Side-chain swaps in a minibinder against Halobacillus purine nucleoside phosphorylase

The target, purine nucleoside phosphorylase from Halobacillus: MHEPFKAETLRQYSCFTNHENIIAGLTTRQGGHSERPFNTLNMGLHVQDESDTVLRNRKELAQETGFPLENWIIGEQIHDIRVKVAGNGEKGKGVFSHESAVAGVDGLITNQPGLLLGAFYADCVPLFFYAPVSGWIGIAHAGWKGTVRNMVSQMIGHLTEQGCSIEEIELVIGPCISEEHYEVDQRVYDQIPMGFQGESAVPVSSGKYKLDLKKLNESMALKSGLHKENVRVSGLCTYEEENLFYSHRRDQGQTGRMLGFIGLKG

The starting binder, 71 residues long: MVDDMSDEELDKLSQQLNSNENHKEFLSGLSDDDANFFLDYSQDGSAKSLDEEELEAFKEIMKKFLEFQKQ

Here is the predicted structure of the unmutated complex.
């Protein structure tokens, strides 16, 4: 078992560290300026934190990654499965206001150096993609809805449309809420495609299940054709690691957001 | 009132719930299923992403929240 995420600084855990051409990671809740309940490194403008404070937090990360804020690109994240091929025309979208985010998308891909693709998390699954031969990167937000509608397959499909071969695509599934803490009802369970239900969801009482979003996304990635050696899954649980990560389920909605990010170095 | 709200108005009401100083008390008054449904929705969700049955369930929760605020 090899944890794909490593502590990089106080503010971030990094993945894809074996690839020098890119940066990729997930922020922690530490090293920022936000006050309770967003203490301290809230990255989301769409929660009830002070906008100037969030922008200060984002500037701290921009300095660490070397990608200036005006080069960040952020999707709206509406719990759907739409993907945008991002380029220089999307620079700065979602960065200084939520209203300017790339509309209606939960996934972003690019081959343009110097752009930082970003998405927000507090329990939902970060999906990080890299195609090192073709030079494409991607990030997606997958909650249970995006997961059961196969957000992973959508990302892979868009990458292959850009010329990436399936064999080169690497996926890292990031820190998120683990099965032990993610109880769902029959309504959610019934939407899991039949072939994935048994391995991803365990009944705990009548009409209640513990859902393993990490395993479900992994299984869907393998079914979509990714090679097993190219899929890595984080063991970190956002619910359990309360000093490191925000968790929406743990804090009953009053919490901040981590930023997941990926960028091609210039 | 709630039944006539736009998606944007519903999202704003949901934000008011999330920032309410008594929101834990409100959530504790919901069934476990309704509380979990709301929490899943409010993880950066939007009313425009809800299907018809989900939207109706969401509106019922928002009606309960408005009554709760009157206390």
């Amino acid at each position: 078992m090899h944890e794909p995420f490593k502590a990089e600084t106080l503010r971030q855990y990094s993945c894809f560290t074996n690839h020098e051409n890119i940066i990729a990671g997930l922020t922690t809740r530490q090293g920022g300026h936000s006050e309770r309940p967003f203490n301290t490194l809230n990255m989301g403008l769409h929660v009830q934190d002070e906008s100037d404070t969030v922008l200060r937090n984002r500037k701290e990360l921009a300095q660490e990654t070397g990608f200036p804020l005006e080069n960040w690109i952020i999707g709206e994240q509406i719990h759907d499965i739409r993907v945008k091929v991002a380029g220089n025309g999307e620079k700065g979208k979602g960065v200084f206001s939520h209203e300017s985010a790339v509309a209606g998308v939960d996934g972003l891909i690019t081959n343009q150096p110097g752009l930082l693709l970003g998405a927000f998390y507090a329990d939902c699954v970060p999906l990080f993609f890299y195609a090192p031969v073709s030079g494409w990167i991607g990030i997606a937000h997958a909650g249970w809805k995006g997961t059961v509608r196969n957000m992973v397959s959508q990302m892979i499909g868009h990458l292959t449309e850009q010329g990436c071969s399936i064999e080169e695509i690497e996926l890292v599934i990031g820190p998120c809420i683990s099965e032990e803490h993610y109880e769902v009802d029959q309504r959610v369970y019934d939407q899991i495609p039949m072939g994935f239900q048994g391995e991803s969801a365990v009944p705990v009482s009548s009409g209640k299940y513990k859902l393993d979003l990490k395993k479900l996304n992994e299984s869907m990635a393998l079914k979509s054709g990714l090679h097993k050696e190219n899929v890595r899954v984080s063991g970190l649980c956002t619910y359990e690691e309360e000093n490191l990560f925000y968790s929406h389920r743990r804090d009953q909605g009053q919490t901040g957001r981590m930023l997941g990010f990926i960028g091609l170095k210039g | 009132m709630v039944d006539d709200m736009s998606d944007e108005e519903l999202d704003k009401l949901s934000q008011q719930l999330n920032s309410n100083e008594n929101h834990k008390e409100f959530l504790s008054g919901l069934s476990d299923d309704d509380a979990n449904f709301f929490l899943d929705y409010s993880q950066d969700g939007s009313a425009k992403s809800l299907d018809e049955e989900e939207l109706e369930a969401f509106k019922e929760i928002m009606k309960k929240f408005l009554e709760f605020q009157k206390q």

The site consisted mostly of target loops. Binder helix 3 lay against the target's Trp144, Tyr182, His248 and Arg249, and the following loop reached target His79, Cys124 and Arg257. Binder helices 1 and 2 met the target stretch from Gln252 to Gln254, while helix 4 formed a salt bridge with target Lys145. All structures and binding outcomes here were computed, and none was measured.

Each variant was built on the working design, the best so far, and replaced it only if predicted to bind better.

H23Q/L39S was predicted to bind far worse than the start. Binder His23 had hydrogen-bonded to target Gln252 and Gln254, and binder Leu39 had rested against target His248 and Gln252. The variant could not be placed reliably, so its contacts were unknown and neither swap could be singled out.

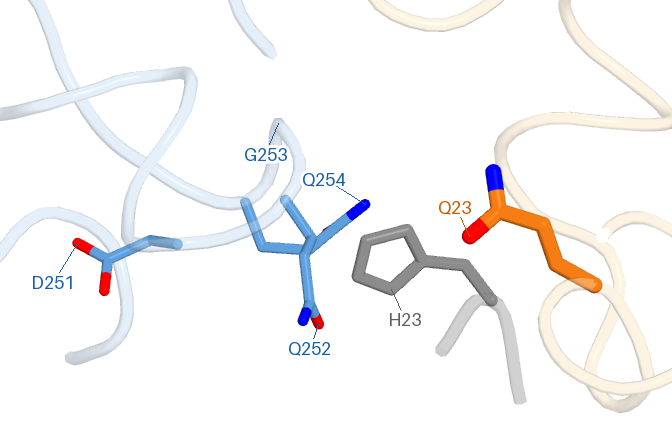
H23Q beside target Gln252 and Gln254, with the old side chain gray, the new one orange and target residues blue. The close-ups each come from a single predicted structure, whose polar contacts are dashed; the text goes by what most predictions agree on, which may be fewer bonds.

Q43N was predicted to bind far better and became the working design. In the binder loop, Gln43 had touched target Cys124 and His248. Asn43 kept the His248 contact and hydrogen-bonded to the target's Ala122 backbone, while its own backbone bonded to target His79. Binder Asp44 also gained a bond to target Gln77. An amide shorter by one carbon probably let the loop settle more closely.

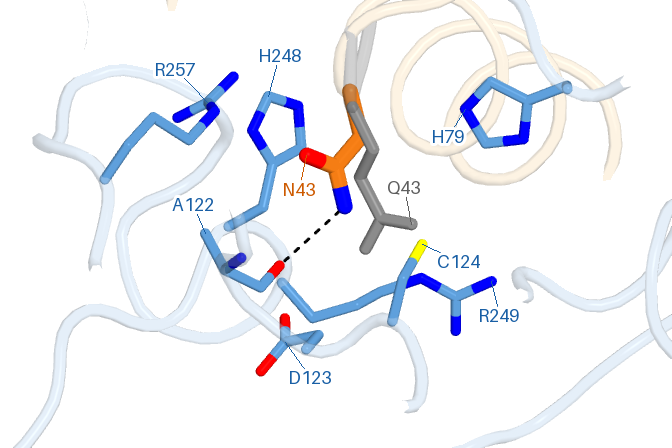
Q43N among target His79, Ala122, Cys124 and His248.

Q69A left predicted binding about the same. Neither side chain at this helix 4 position made lasting contact with the target.

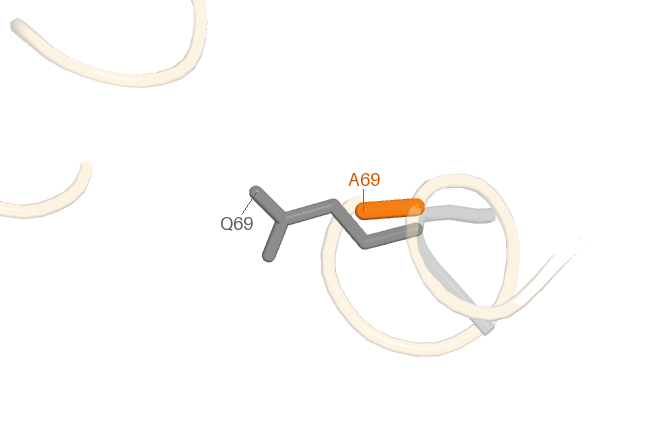
Q69A, with no target residue near enough to draw.

With E21K/N36E/N43E, predicted binding was far worse. Binder Glu43 made additional hydrogen bonds but brought negative charge beside target Asp123. Binder Glu36 paired with target Lys208 but also approached the acidic Glu183 and Asp185, while position 21 stayed off the interface. Repulsion may have outweighed the new bonds.

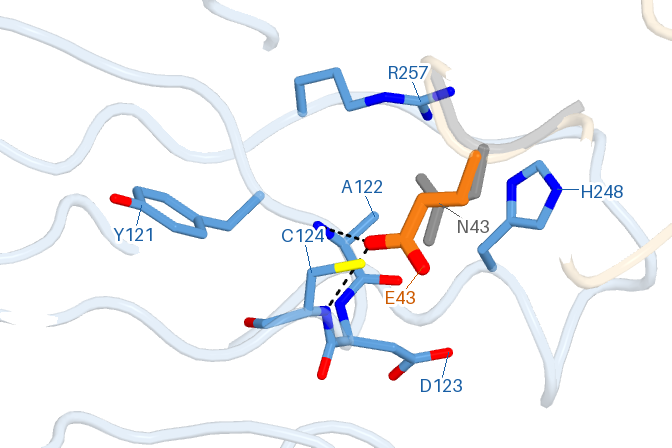
N43E near target Ala122, Asp123 and Cys124.

N36L/D40N/N43P was also predicted to bind far worse. Binder Pro43 lost all of asparagine's contacts. Binder Asn40 had only a hydrogen bond to target Arg249, where aspartate had formed a salt bridge and also contacted Trp144 and Tyr182. New packing by binder Leu36, around target Glu183 and Lys208, apparently could not compensate.

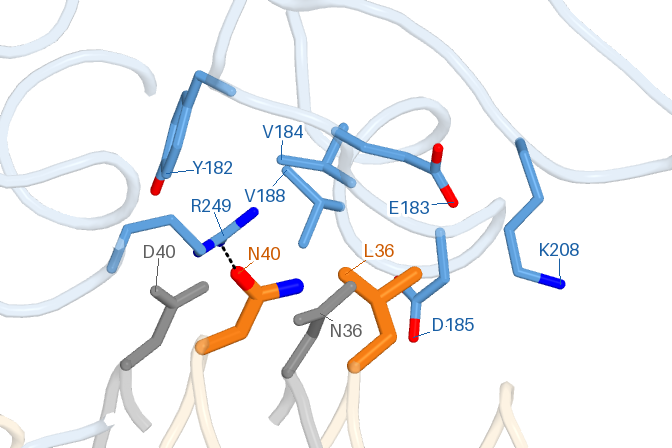
D40N and N36L with target Tyr182, Glu183, Lys208 and Arg249.

For L50G/E53L, the prediction was worse binding. Binder position 50 only grazed target Lys145 before and after, and position 53 had no stable partner. Binder Leu39 and Ser42, however, lost contacts with target His248, perhaps because glycine loosened the nearby loop.

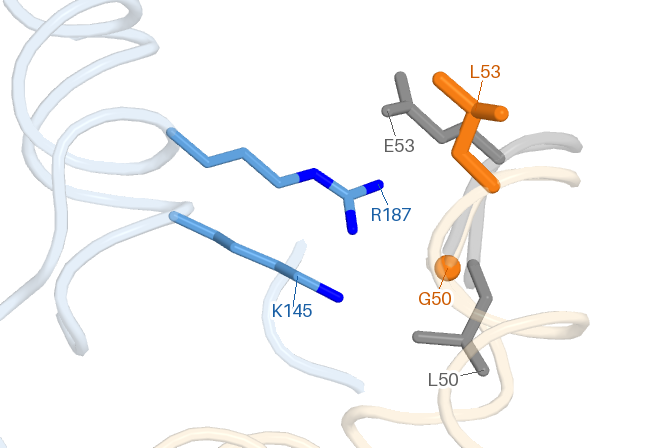
L50G and E53L with target Lys145 and Arg187.

L39A alone made predicted binding far worse. Binder Ala39 retained the backbone hydrogen bond to target His248 but lost leucine's packing against His248 and Gln252. A methyl group was probably too small to cover this surface.

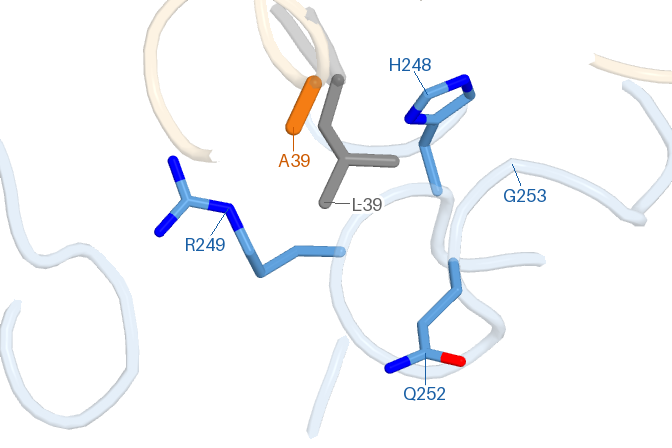
L39A beside target His248, Arg249 and Gln252.

The variant H23R/S49F was predicted to bind far worse. Binder Arg23 still bonded to the target's Gln252 backbone but no longer lay against Gln254. Binder Phe49 leaned on target Ile78, giving up hydrogen bonds to Ile78 and Lys145. Either larger side chain might have fitted poorly.

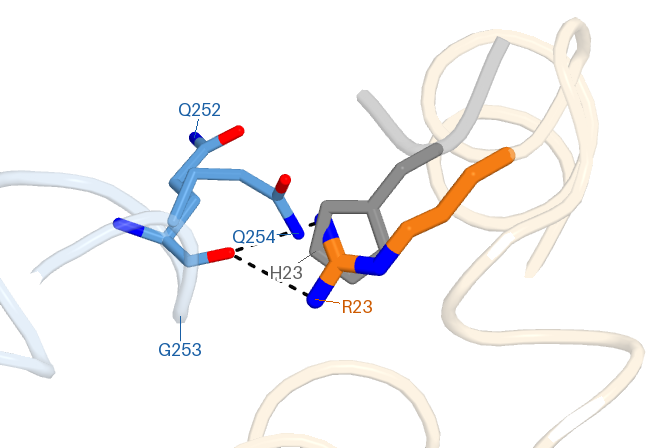
H23R beside target Gln252, Gly253 and Gln254.

L27A/D33A/D51P gave far worse predicted binding, with no dependable model of the complex. Binder Asp33 had formed a salt bridge with target Lys208, whereas binder Leu27 and Asp51 had made little or no contact. Losing that bridge, weakening the fold or constraining the loop with proline were all possible causes.

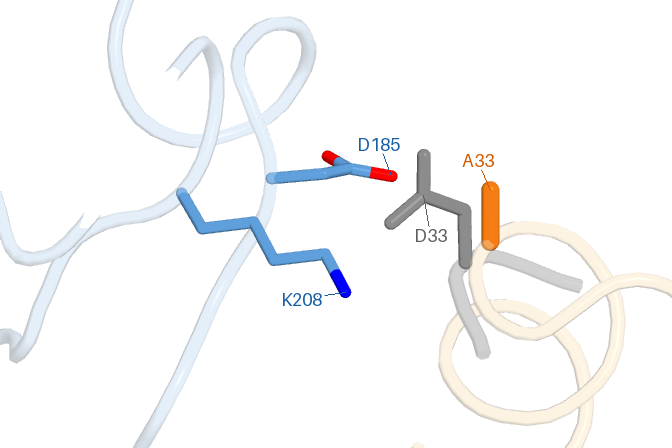
D33A with target Asp185 and Lys208.

D32S/S49N was predicted to bind better, and both swaps were carried forward. Binder Asp32 had sat near target Glu183, another acid, whereas Ser32 hydrogen-bonded to target Lys208. Binder Asn49 preserved serine's bonds to target Ile78 and Lys145. Relief of repulsion seemed the likelier explanation, though neither swap was tried alone.

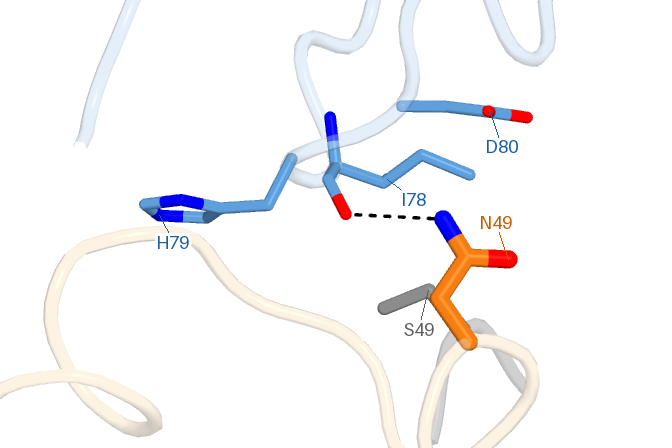
S49N beside target Ile78, His79 and Asp80.

Better binding was predicted for N18I/S19A/A57I, which became the working design. Binder Ile18 kept the backbone bond to target Gln254 and added packing against Gly253. Binder Ile57 rested on target Arg187, which alanine had scarcely reached, and binder Phe37 joined it there. Position 19 remained marginal. The larger nonpolar side chains plausibly filled gaps, since even arginine offers a hydrocarbon stem to pack against.

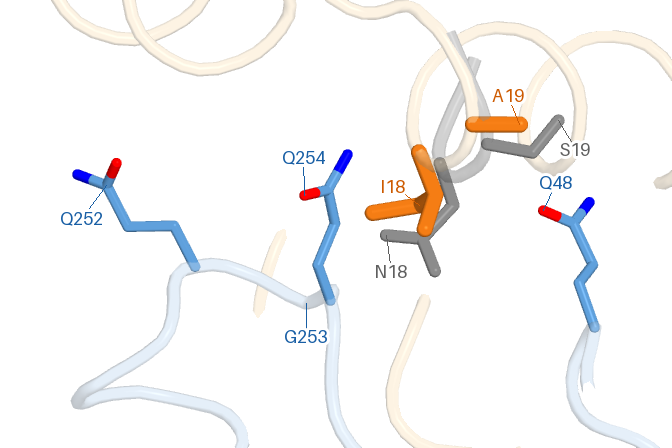
N18I and S19A near target Gln48, Gly253 and Gln254.

N20Y/H23N made no appreciable difference to predicted binding. Binder Tyr20 bonded to target Gln254 through its backbone, which needs no particular side chain. Binder Asn23 reproduced histidine's hydrogen bonds to target Gln252 and Gln254, suggesting that a compact amide could serve here.

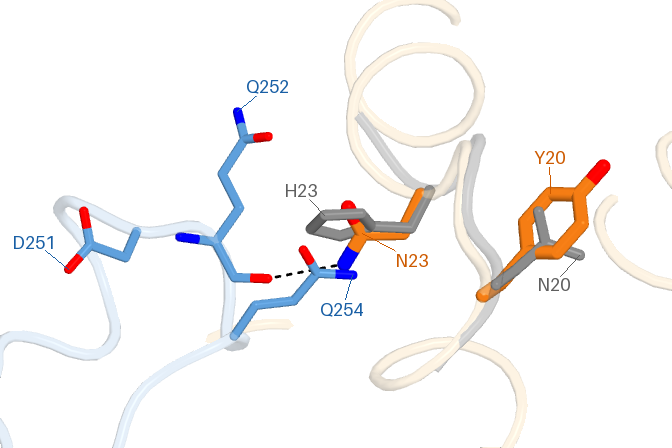
H23N and N20Y with target Asp251, Gln252 and Gln254.

N20Y/H23N/L66V was likewise predicted to bind about as well as the working design. Binder Tyr20 behaved as before, Asn23 kept its bond to target Gln252, and position 66 lay outside the interface. Binder Asn49 lost its bond to target Ile78 while binder Ser32 gained one to target Glu183, so the Ile78 bond seemed dispensable in this setting.

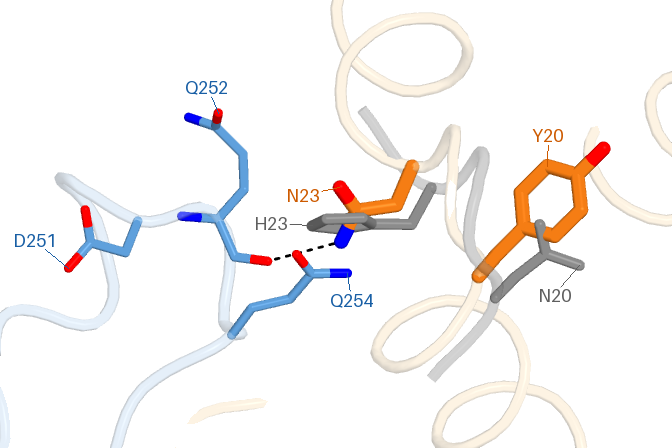
H23N and N20Y in this triple variant, near target Gln252 and Gln254.

Predicted binding held steady with E21K/E52K. Both swaps reversed a charge, but neither binder position engaged the target before or after.

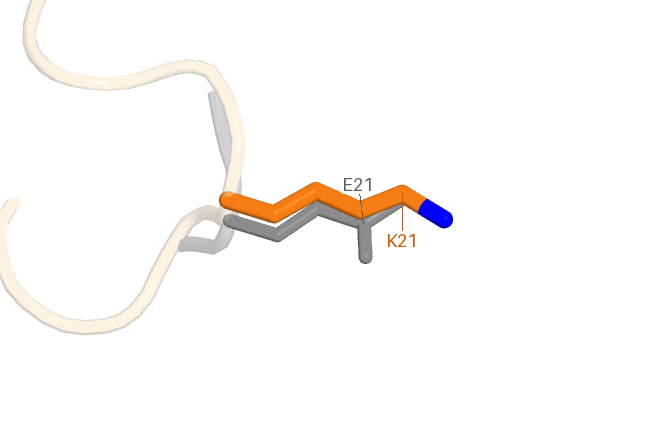
E21K, with no target residue within drawing range.

Q15K was essentially neutral for predicted binding. Binder Gln15 had made a backbone hydrogen bond to target Gln48, while Lys15 only brushed target His46 and Gln48. That bond probably contributed little.

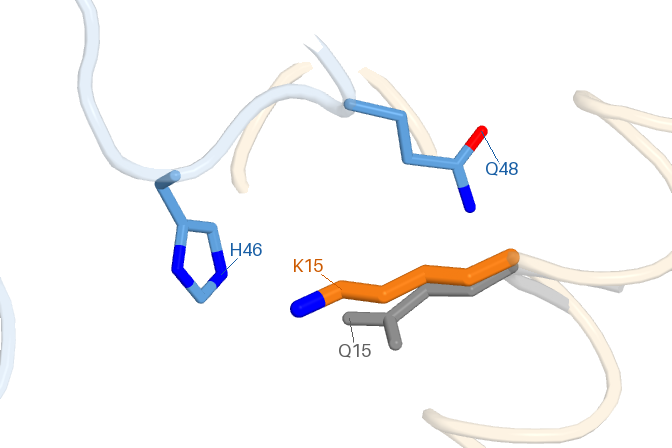
Q15K near target His46 and Gln48.

L39F/N49A was predicted to bind far worse. Binder Phe39 kept leucine's contacts and added target Arg249, but binder Ala49 lost the hydrogen bonds to target Ile78 and Lys145. Binder His23, Asp33 and Asn36 also lost contacts. The ring may have shifted helix 3, or the loop may have needed its polar residue.

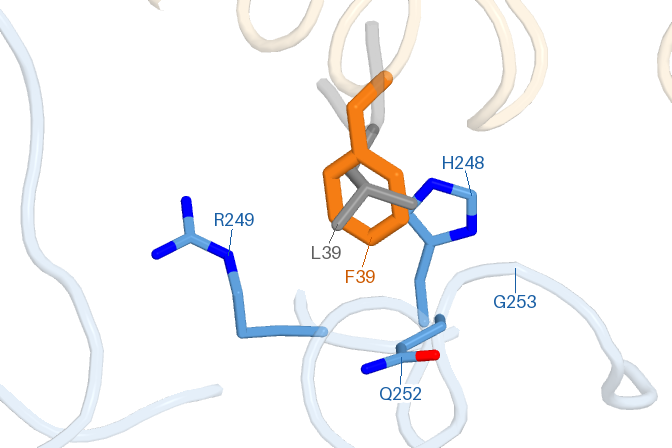
L39F against target His248, Arg249 and Gln252.

With I18Y/K48H/I57W, the design was predicted to bind worse. Binder Tyr18 and Trp57 kept the isoleucines' partners, and binder His48 lost only glancing contacts. Elsewhere, binder Phe37 came away from target Arg187, possibly crowded by tryptophan, but the direct contacts did not explain the decline.

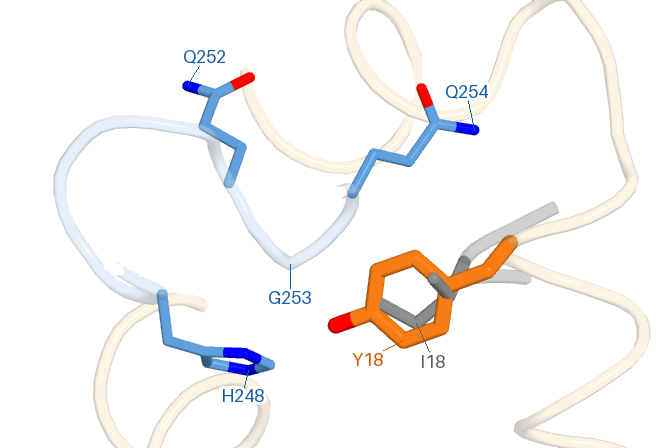
I18Y beside target Gly253 and Gln254.

A19I/F37M/N43D led to far worse predicted binding. Binder Asp43 formed a salt bridge with target Arg257 but lost the hydrogen bonds to His79 and Ala122, perhaps because a carboxylate lacks the amide's donor group. Binder Met37 also lost the packing against target Arg187, while binder Ile19 gained some against target Gln48, so the cause was not isolated.

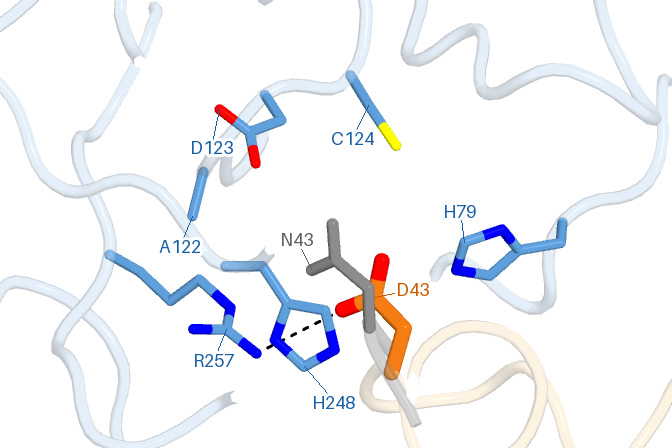
N43D among target His79, Ala122, Asp123 and Arg257.

The best design carried N18I/S19A/D32S/Q43N/S49N/A57I and was predicted to bind far better than the start, with a confidently modelled interface: MVDDMSDEELDKLSQQLIANENHKEFLSGLSSDDANFFLDYSNDGSAKNLDEEELEIFKEIMKKFLEFQKQ

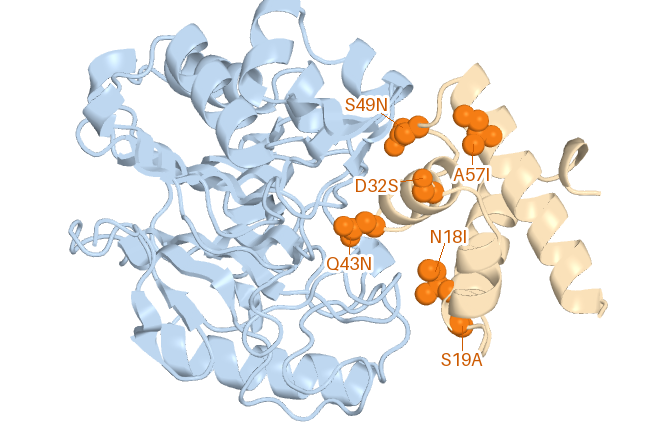
The final complex, with the target pale blue, the binder pale orange and side chains changed from the start as orange spheres.

The predictions most clearly favored binder Asn43, a short neutral amide among target His79, Ala122 and His248, and binder Leu39, a nonpolar side chain large enough to cover target His248 and Gln252. Single swaps supported both. Around them, binder Asp33, Asp40, Asp44 and Glu54 paired with target Lys208, Arg249, Arg257 and Lys145, respectively, although none was tested alone.

Combined swaps suggested a small neutral residue at binder position 32, histidine or asparagine at 23, serine or asparagine at 49, and isoleucine rather than large aromatics at 18 and 57. The predictions disfavored shrinking Leu39 and, less certainly, acids or proline at 43, glycine at 50, and extra negative charge near target Glu183 and Asp185.